Editing a minibinder against a DUF427 domain-containing protein

The target is a DUF427 domain-containing protein from Rhodospirillaceae.

Target sequence: MSLPNPAPGFLKHSDRSMNYSHSDKTIKVLFNEAILATTKGCIILIEENYSPVIYIPADDIRFEFMEKTQCSTYCPFKGTASYWNIKSDQNFEENAAWSYLDPFDEALIIRGYLAFYPNKVSAINIY

Starting binder sequence: MYKLIYHLIEVDEKKGKKAADLLKKDGYKDVRFFQDEKGIWNIEVEAEDEEAIKKAIELIDYYLYG

Computed backbone of the complex, before any changes:
């Protein structure tokens, strides 16, 4: 049991909508000739005024193509995200994926899942 | 070198800019304040170690919300 870690963003009287849902659709992430991920266990996050984000379980990621960076972002509703580069042969994309490794309580459902920027991979296919 | 981007969600330009300026006064030298393509203001800072990045989060939180 971890100590409570509530997101401070909701304490600032924000009524921001954040909806997390499980999906059993098959998700495949492609980067040139490489398959970075294949999963049926993704979480889809719909935030107010944002496009849906697909979060993929770490066990379904091929980390041999991933290189953790020293970049982070802070969201008062989710926590601090860590970042990864994608590297495959002669192809490289900087800070192309992120994960909340220790999110606030409200975002625990995506703890350790990775999301990819659609414009930094070849495709994110949904079946 | 470590980099932090603090997303200033639901924070207007004036309040965000003030927080960025206060962070500079507290000794952070590589501070940028910018609006991203989604219209959200951001404070970007680089620092030599992870502790300085964690402190920057706490300081920005304090400048914005007390």
């Amino acid at each position: 049991m971890s100590l409570p870690n509530p997101a401070p963003g909701f304490l600032k009287h924000s009524d921001r909508s954040m909806n997390y849902s499980h999906s059993d659709k098959t998700i495949k992430v492609l980067f040139n000739e490489a398959i970075l991920a294949t999963t049926k266990g993704c979480i889809i996050l719909i935030e107010e005024n944002y496009s849906p984000v697909i979060y993929i379980p770490a066990d379904d990621i091929r980390f041999e193509f991933m290189e953790k960076t020293q970049c982070s972002t802070y969201c008062p509703f989710k926590g601090t995200a860590s970042y990864w580069n994608i590297k495959s042969d002669q192809n490289f994309e900087e800070n192309a994926a992120w994960s909340y490794l220790d999110p606030f309580d409200e975002a625990l459902i995506i703890r350790g899942y990775l999301a990819f920027y659609p414009n930094k991979v070849s495709a994110i296919n949904i079946y | 070198m470590y980099k932090l981007i603090y997303h200033l969600i639901e924070v207007d330009e004036k309040k965000g800019k003030k927080a960025a300026d206060l962070l500079k006064k507290d000794g952070y030298k590589d501070v940028r304040f910018f609006q991203d393509e989604k219209g959200i203001w951001n404070i970007e800072v680089e620092a030599e170690d992870e502790e300085a990045i964690k402190k920057a989060i706490e300081l920005i939180d304090y400048y914005l919300y007390g």

Nothing here has been assayed; all structures and effects on binding are computed predictions.

1. The first round puts glutamate in place of Leu4 and phenylalanine in place of His7, both in the binder's first strand. Leu4 rests on target Thr73, while His7 lies against Thr73, Tyr74 and Cys75 and pairs its backbone with Tyr74. The variant is predicted to bind far less avidly than the starting design, which remains the current lead. No reliable binding geometry emerges. A charge at position 4 or a larger, nonpolar ring at 7 may upset the strand pairing, but their effects cannot be separated.

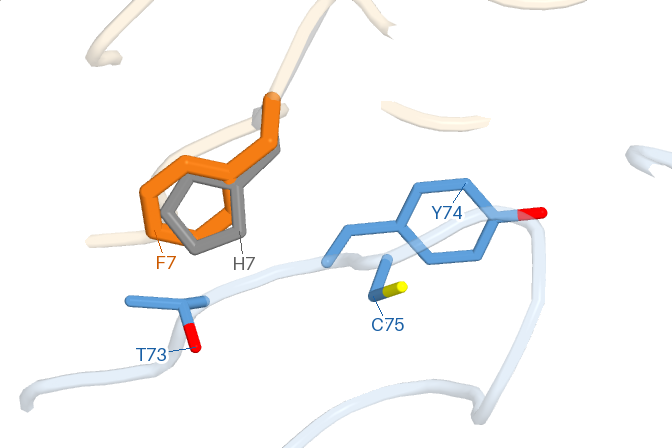
Phenylalanine (orange) in place of His7 (gray), with the variant laid onto the earlier pose and target Thr73, Tyr74 and Cys75 in blue. Each close-up shows one of several predicted models, with close polar atoms joined by dashes; the text counts only contacts that most of the models share.

2. Next is glutamine in place of Glu10, a binder loop residue whose negative charge sits near that of target Asp15. The predicted binding outlook is negative, so the edit is dropped. Gln10 touches target His13, but binder Ile9 loses its contact with target Arg16. Apparently, removing a repulsion is not enough if the loop gives up packing in the process.

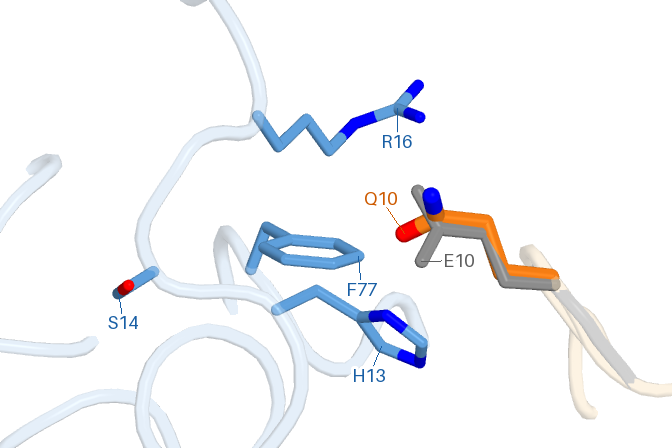
Glutamine in place of Glu10, with target His13, Ser14, Arg16 and Phe77.

3. Alanine goes in place of Ile53, which sits in the binder's second helix and only grazes target Ser72. With alanine installed, the design is expected to be an inferior binder, and Ile53 stays. Ala53 makes no lasting target contact, and a hydrogen bond between binder Lys3 and target Ser72 disappears. The isoleucine's bulk may help support the first strand against the target.

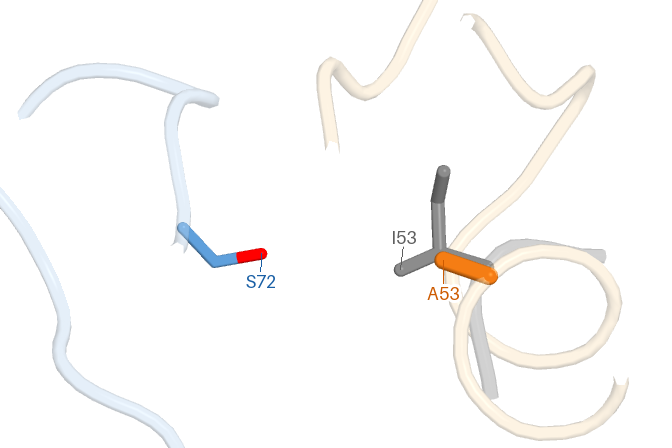
Alanine in place of Ile53, with target Ser72.

4. This round tries alanine in place of Tyr2, a first-strand residue that leans on target Gln70. Relative to the current lead, the edit greatly weakens the modelled association and is discarded. The binder can no longer be placed with confidence, which suggests that a large side chain helps seat this end of the strand.

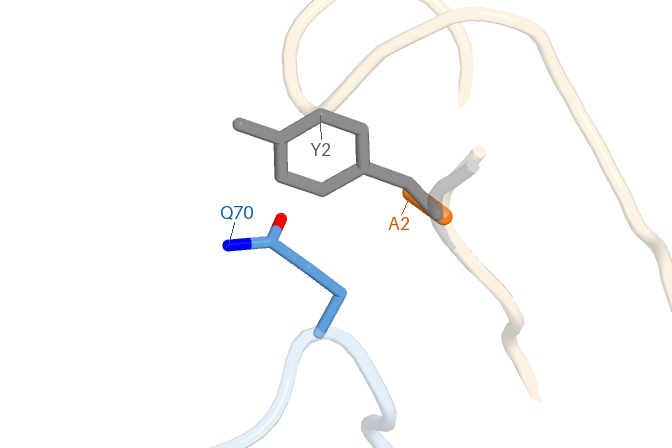
Alanine in place of Tyr2, with target Gln70.

5. At the same position beside target Gln70, phenylalanine goes in place of Tyr2. The variant is predicted to be about as good a binder as the current lead, which keeps its tyrosine. It docks differently, however, with Phe2 against target Cys75, Pro76 and Phe77. The ring may matter more than the hydroxyl, though the altered pose makes this an imperfect test.

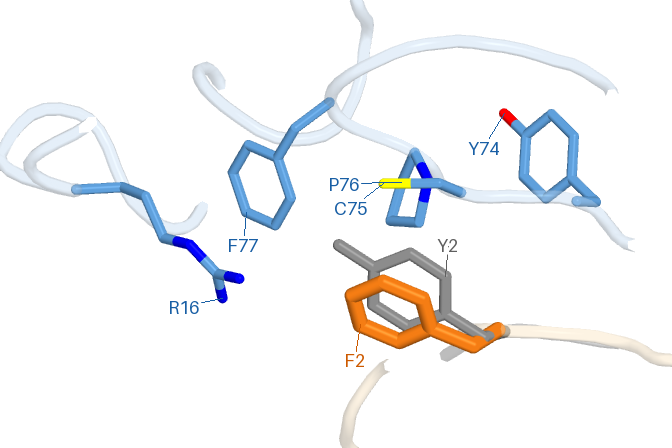
Phenylalanine in place of Tyr2, with the old binder laid onto the new pose beside target Arg16, Tyr74, Cys75, Pro76 and Phe77.

6. Glycine goes in place of Lys3, a first-strand residue that pairs its backbone with target Gln70 and Ser72 and lies against Cys71. The variant is expected to bind less avidly than the current lead and is not kept. The binder takes another pose, in which Gly3 pairs with target Tyr74. Glycine is flexible and a poor strand former, so it plausibly lets the pairing slip out of register.

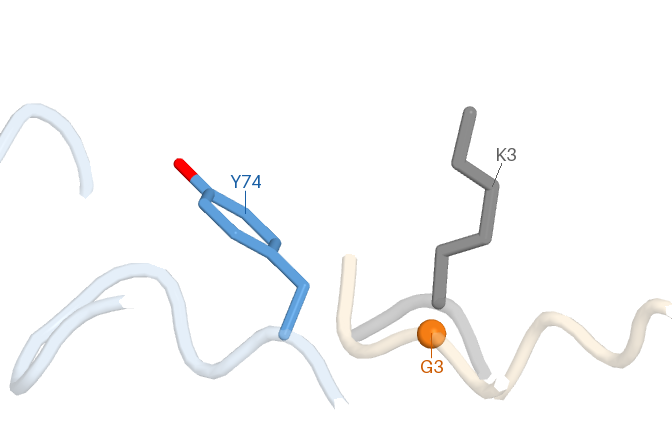
Glycine in place of Lys3, with the old binder laid onto the new pose beside target Tyr74.

7. This round combines serine in place of Leu4 with threonine in place of Ile57. Leu4 meets target Thr73 from the first strand, and Ile57 meets target Tyr74 from the second helix. The computed binding outlook is strongly negative, and both edits are dropped. No dependable pose is found. Smaller, polar side chains probably sacrifice hydrophobic packing, but as in round 1, Leu4 does not change alone and cannot be singled out.

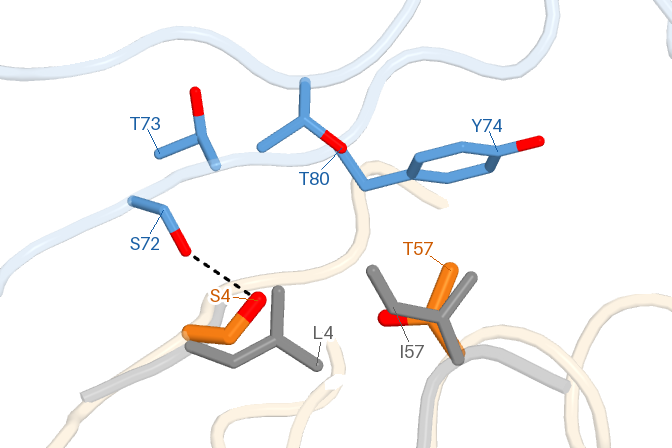
Serine in place of Leu4 and threonine in place of Ile57, with target Ser72, Thr73, Tyr74 and Thr80.

8. Methionine goes in place of Ile5, a first-strand residue that shares backbone hydrogen bonds with target Ser72 and Tyr74 and touches Thr73. With methionine installed, the design is predicted to be an inferior binder, so Ile5 stays. Met5 keeps those contacts, but Ile40 in the binder's third strand comes away from target Tyr50. A beta-branched side chain may hold the sheet in shape better than a flexible one.

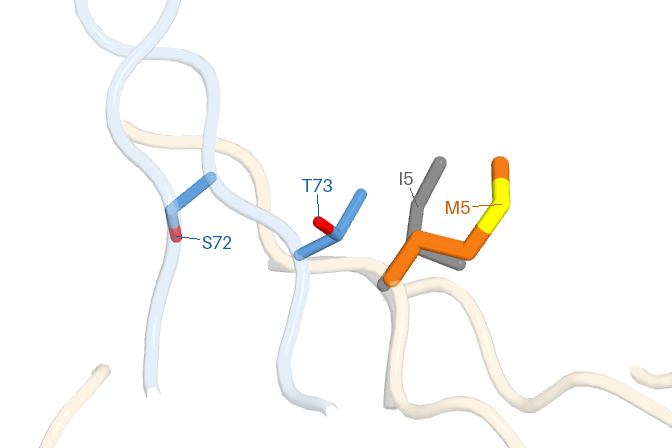
Methionine in place of Ile5, with target Ser72 and Thr73.

9. Next is tyrosine in place of Glu10, the loop residue near the like-charged target Asp15. Relative to the current lead, the edit greatly strengthens the predicted association, and this variant becomes the current lead. Tyr10 nestles against target His13, Arg16, Glu48 and Phe77, hydrogen bonding to Arg16 and Glu48. Since glutamine also removes the charge yet fares worse than glutamate, the gain probably comes from what tyrosine adds: a broad ring for packing and a hydroxyl that can both donate and accept hydrogen bonds.

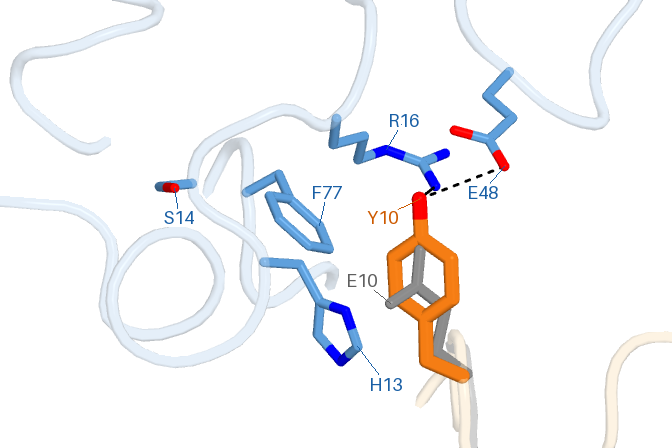
Tyrosine in place of Glu10, with target His13, Ser14, Arg16, Glu48 and Phe77.

10. Serine goes in place of both Lys3 and Tyr10. Lys3 runs along target Gln70, Cys71 and Ser72, while Tyr10 engages His13, Arg16, Glu48 and Phe77. The variant is modelled as a far worse binder than the current lead and is discarded. The pose shifts, Ser3 pairs with target Tyr74 as Gly3 does in round 6, and Ser10 holds no stable contact. Both a slipped strand and the missing ring could contribute.

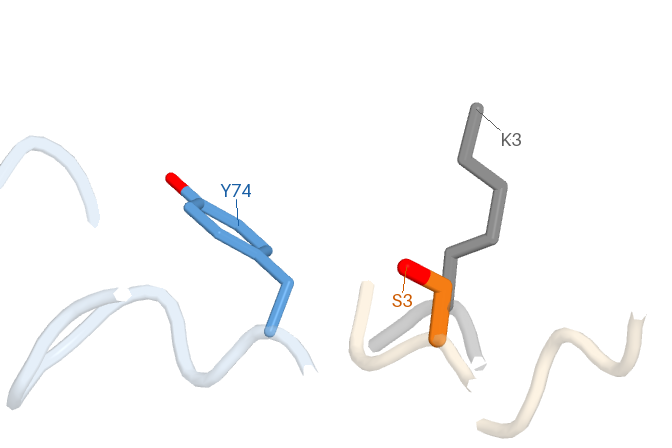
Serine in place of Lys3, with the old binder laid onto the new pose beside target Tyr74.

11. This round puts tyrosine in place of Ile5, the strand residue against target Thr73, and leucine in place of Lys38, a loop residue against target Tyr50. The variant is predicted to bind far less avidly than the current lead, so neither edit is kept. Both positions retain their contacts, and Tyr5 also reaches target Cys71. However, binder Lys3 loses Cys71, and binder His7 stops packing against target Tyr74 and Cys75. The bulky ring may crowd the paired strands, though the leucine could share the blame.

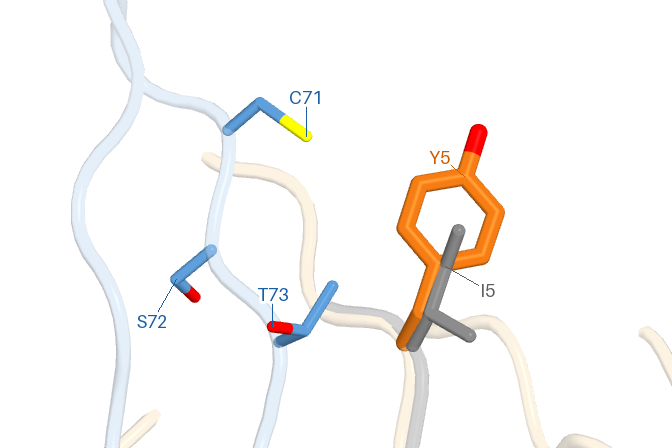
Tyrosine in place of Ile5, with target Cys71, Ser72 and Thr73.

12. Leucine goes in place of Ala52, a second-helix residue with no consistent target contact. The predicted binding outlook is about neutral, and the current lead is unchanged. Leu52 does not engage the target either, which probably explains why the added bulk matters little.

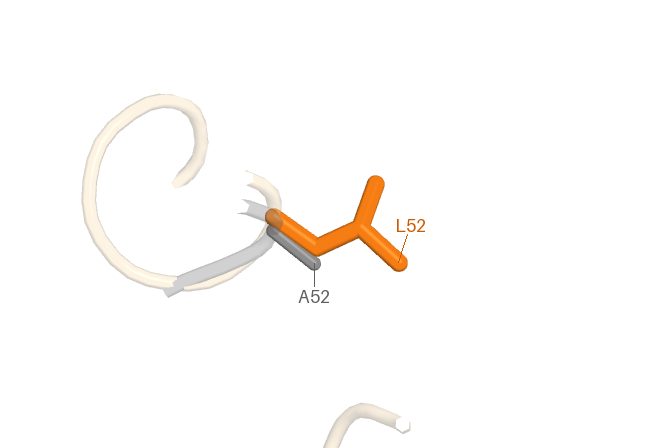
Leucine in place of Ala52, with no target residue near enough to draw.

13. Asparagine goes in place of Asp21, in the binder's first helix and outside the interface. With asparagine installed, the design is expected to be a roughly equivalent binder, and the edit is not carried forward. Asn21 also finds no target partner, so this charge seems unimportant to the interaction.

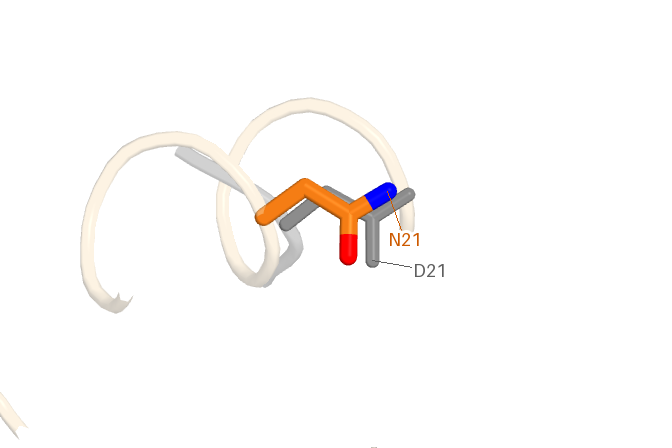
Asparagine in place of Asp21, with no target residue near enough to draw.

14. This round puts arginine in place of Lys55 and valine in place of Ile60, second-helix residues that make no regular contact with the target. Relative to the current lead, the pair strengthens the modelled association, and both edits are carried forward. Neither new residue engages the target directly. Instead, binder Asp61 gains packing and a hydrogen bond with target Tyr74, and binder Tyr65 reaches target Pro8, while binder His7 lets go of target Cys75. The helix may settle more favorably against the target, but neither edit can be credited alone.

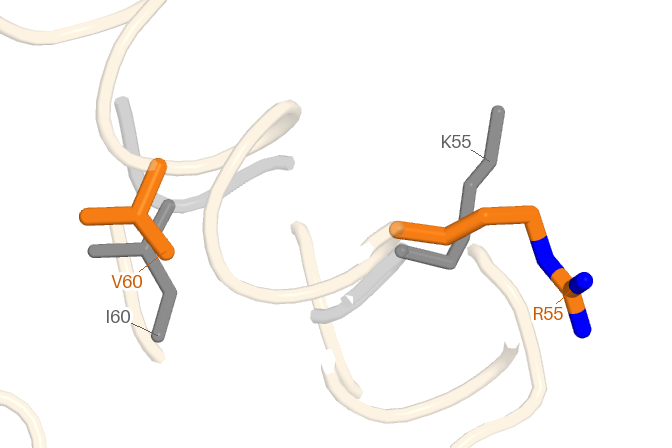
Arginine in place of Lys55 and valine in place of Ile60, with no target residue near enough to draw.

15. Serine goes in place of Asp30, a binder loop residue outside the interface. The variant is predicted to be about as good a binder as the current lead, which keeps Asp30. Ser30 likewise has no lasting target contact, and the loop seems to tolerate either small polar residue.

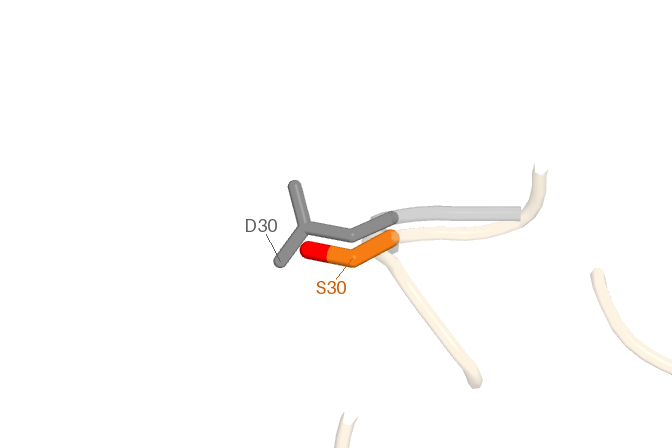
Serine in place of Asp30, with no target residue near enough to draw.

16. Methionine goes in place of Tyr10, the loop residue that meets target His13, Arg16, Glu48 and Phe77. The variant is expected to bind less avidly than the current lead, so Tyr10 stays. Met10 touches only His13, and the hydrogen bonds are gone. Hydrophobic bulk alone appears insufficient for this partly charged patch.

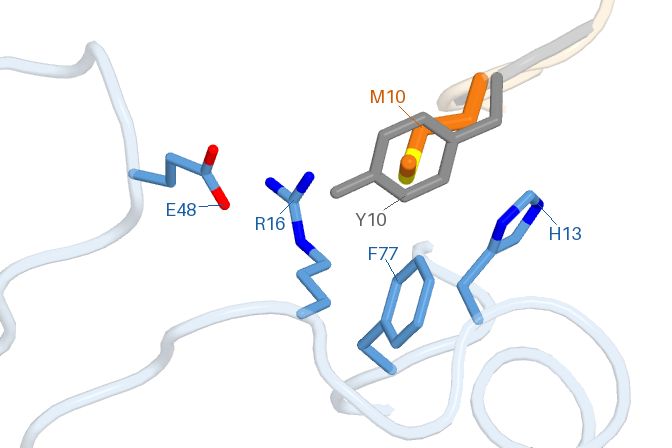
Methionine in place of Tyr10, with target His13, Arg16, Glu48 and Phe77.

17. This round combines serine in place of Asp30 with leucine in place of Ala52, at loop and helix positions that both lie outside the interface. The computed binding outlook is strongly negative, and the pair is dropped. Neither new residue holds a target contact, yet binder Lys3, Ile5 and His7 lose their packing against target Cys71, Thr73 and Tyr74, respectively. The contacts do not explain how the edits cause this. Each is about neutral alone, although the leucine's solo test predates the round 14 edits.

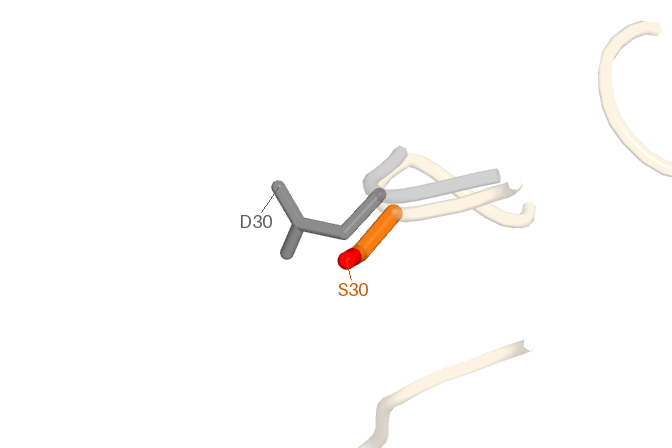
Serine in place of Asp30, with the old binder laid onto the new pose and no target residue near enough to draw.

The best design overall comes from round 14 and is predicted to bind far better than the starting design. It carries tyrosine in place of Glu10, arginine in place of Lys55 and valine in place of Ile60, and its interface is modelled with confidence.

Final binder sequence: MYKLIYHLIYVDEKKGKKAADLLKKDGYKDVRFFQDEKGIWNIEVEAEDEEAIKRAIELVDYYLYG

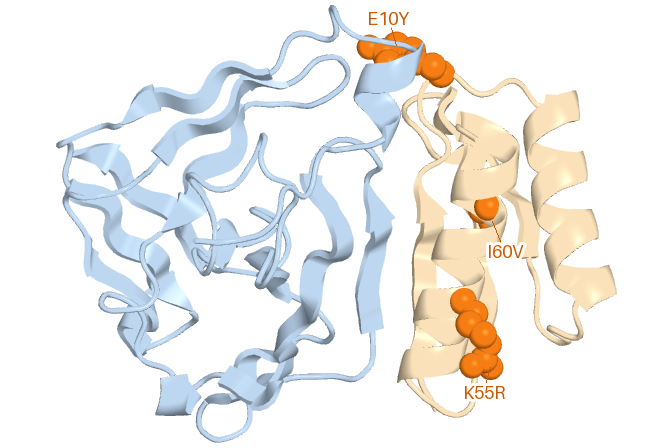
The whole final complex, with the target in pale blue, the binder in pale orange and the changed side chains Tyr10, Arg55 and Val60 as orange spheres.

For this target, the predictions favor a binder strand whose backbone pairs with target Gln70, Ser72 and Tyr74 through positions 3, 5 and 7. Along that strand they prefer an aromatic ring at 2, lysine over glycine at 3, and branched isoleucine over methionine at 5. Leu4 and His7 seem worth keeping, though the evidence comes only from paired edits.

The clearest predicted gain is tyrosine at binder position 10, which offers both a ring and hydrogen bonding to the patch formed by target His13, Arg16, Glu48 and Phe77. Supporting contacts come from binder Lys38 and Ile40 on target Tyr50, hydrophobic Ile57 and polar Asp61 on target Tyr74, and aromatic Tyr65 on target Pro8, Gly9, Lys12 and Pro76. In the second helix, the predictions also favor keeping Ile53 and taking Arg55 and Val60 together.

They argue against trimming side chains on the pairing strand, settling for mere charge removal at position 10, and assuming that separately neutral edits outside the interface will stay neutral when combined.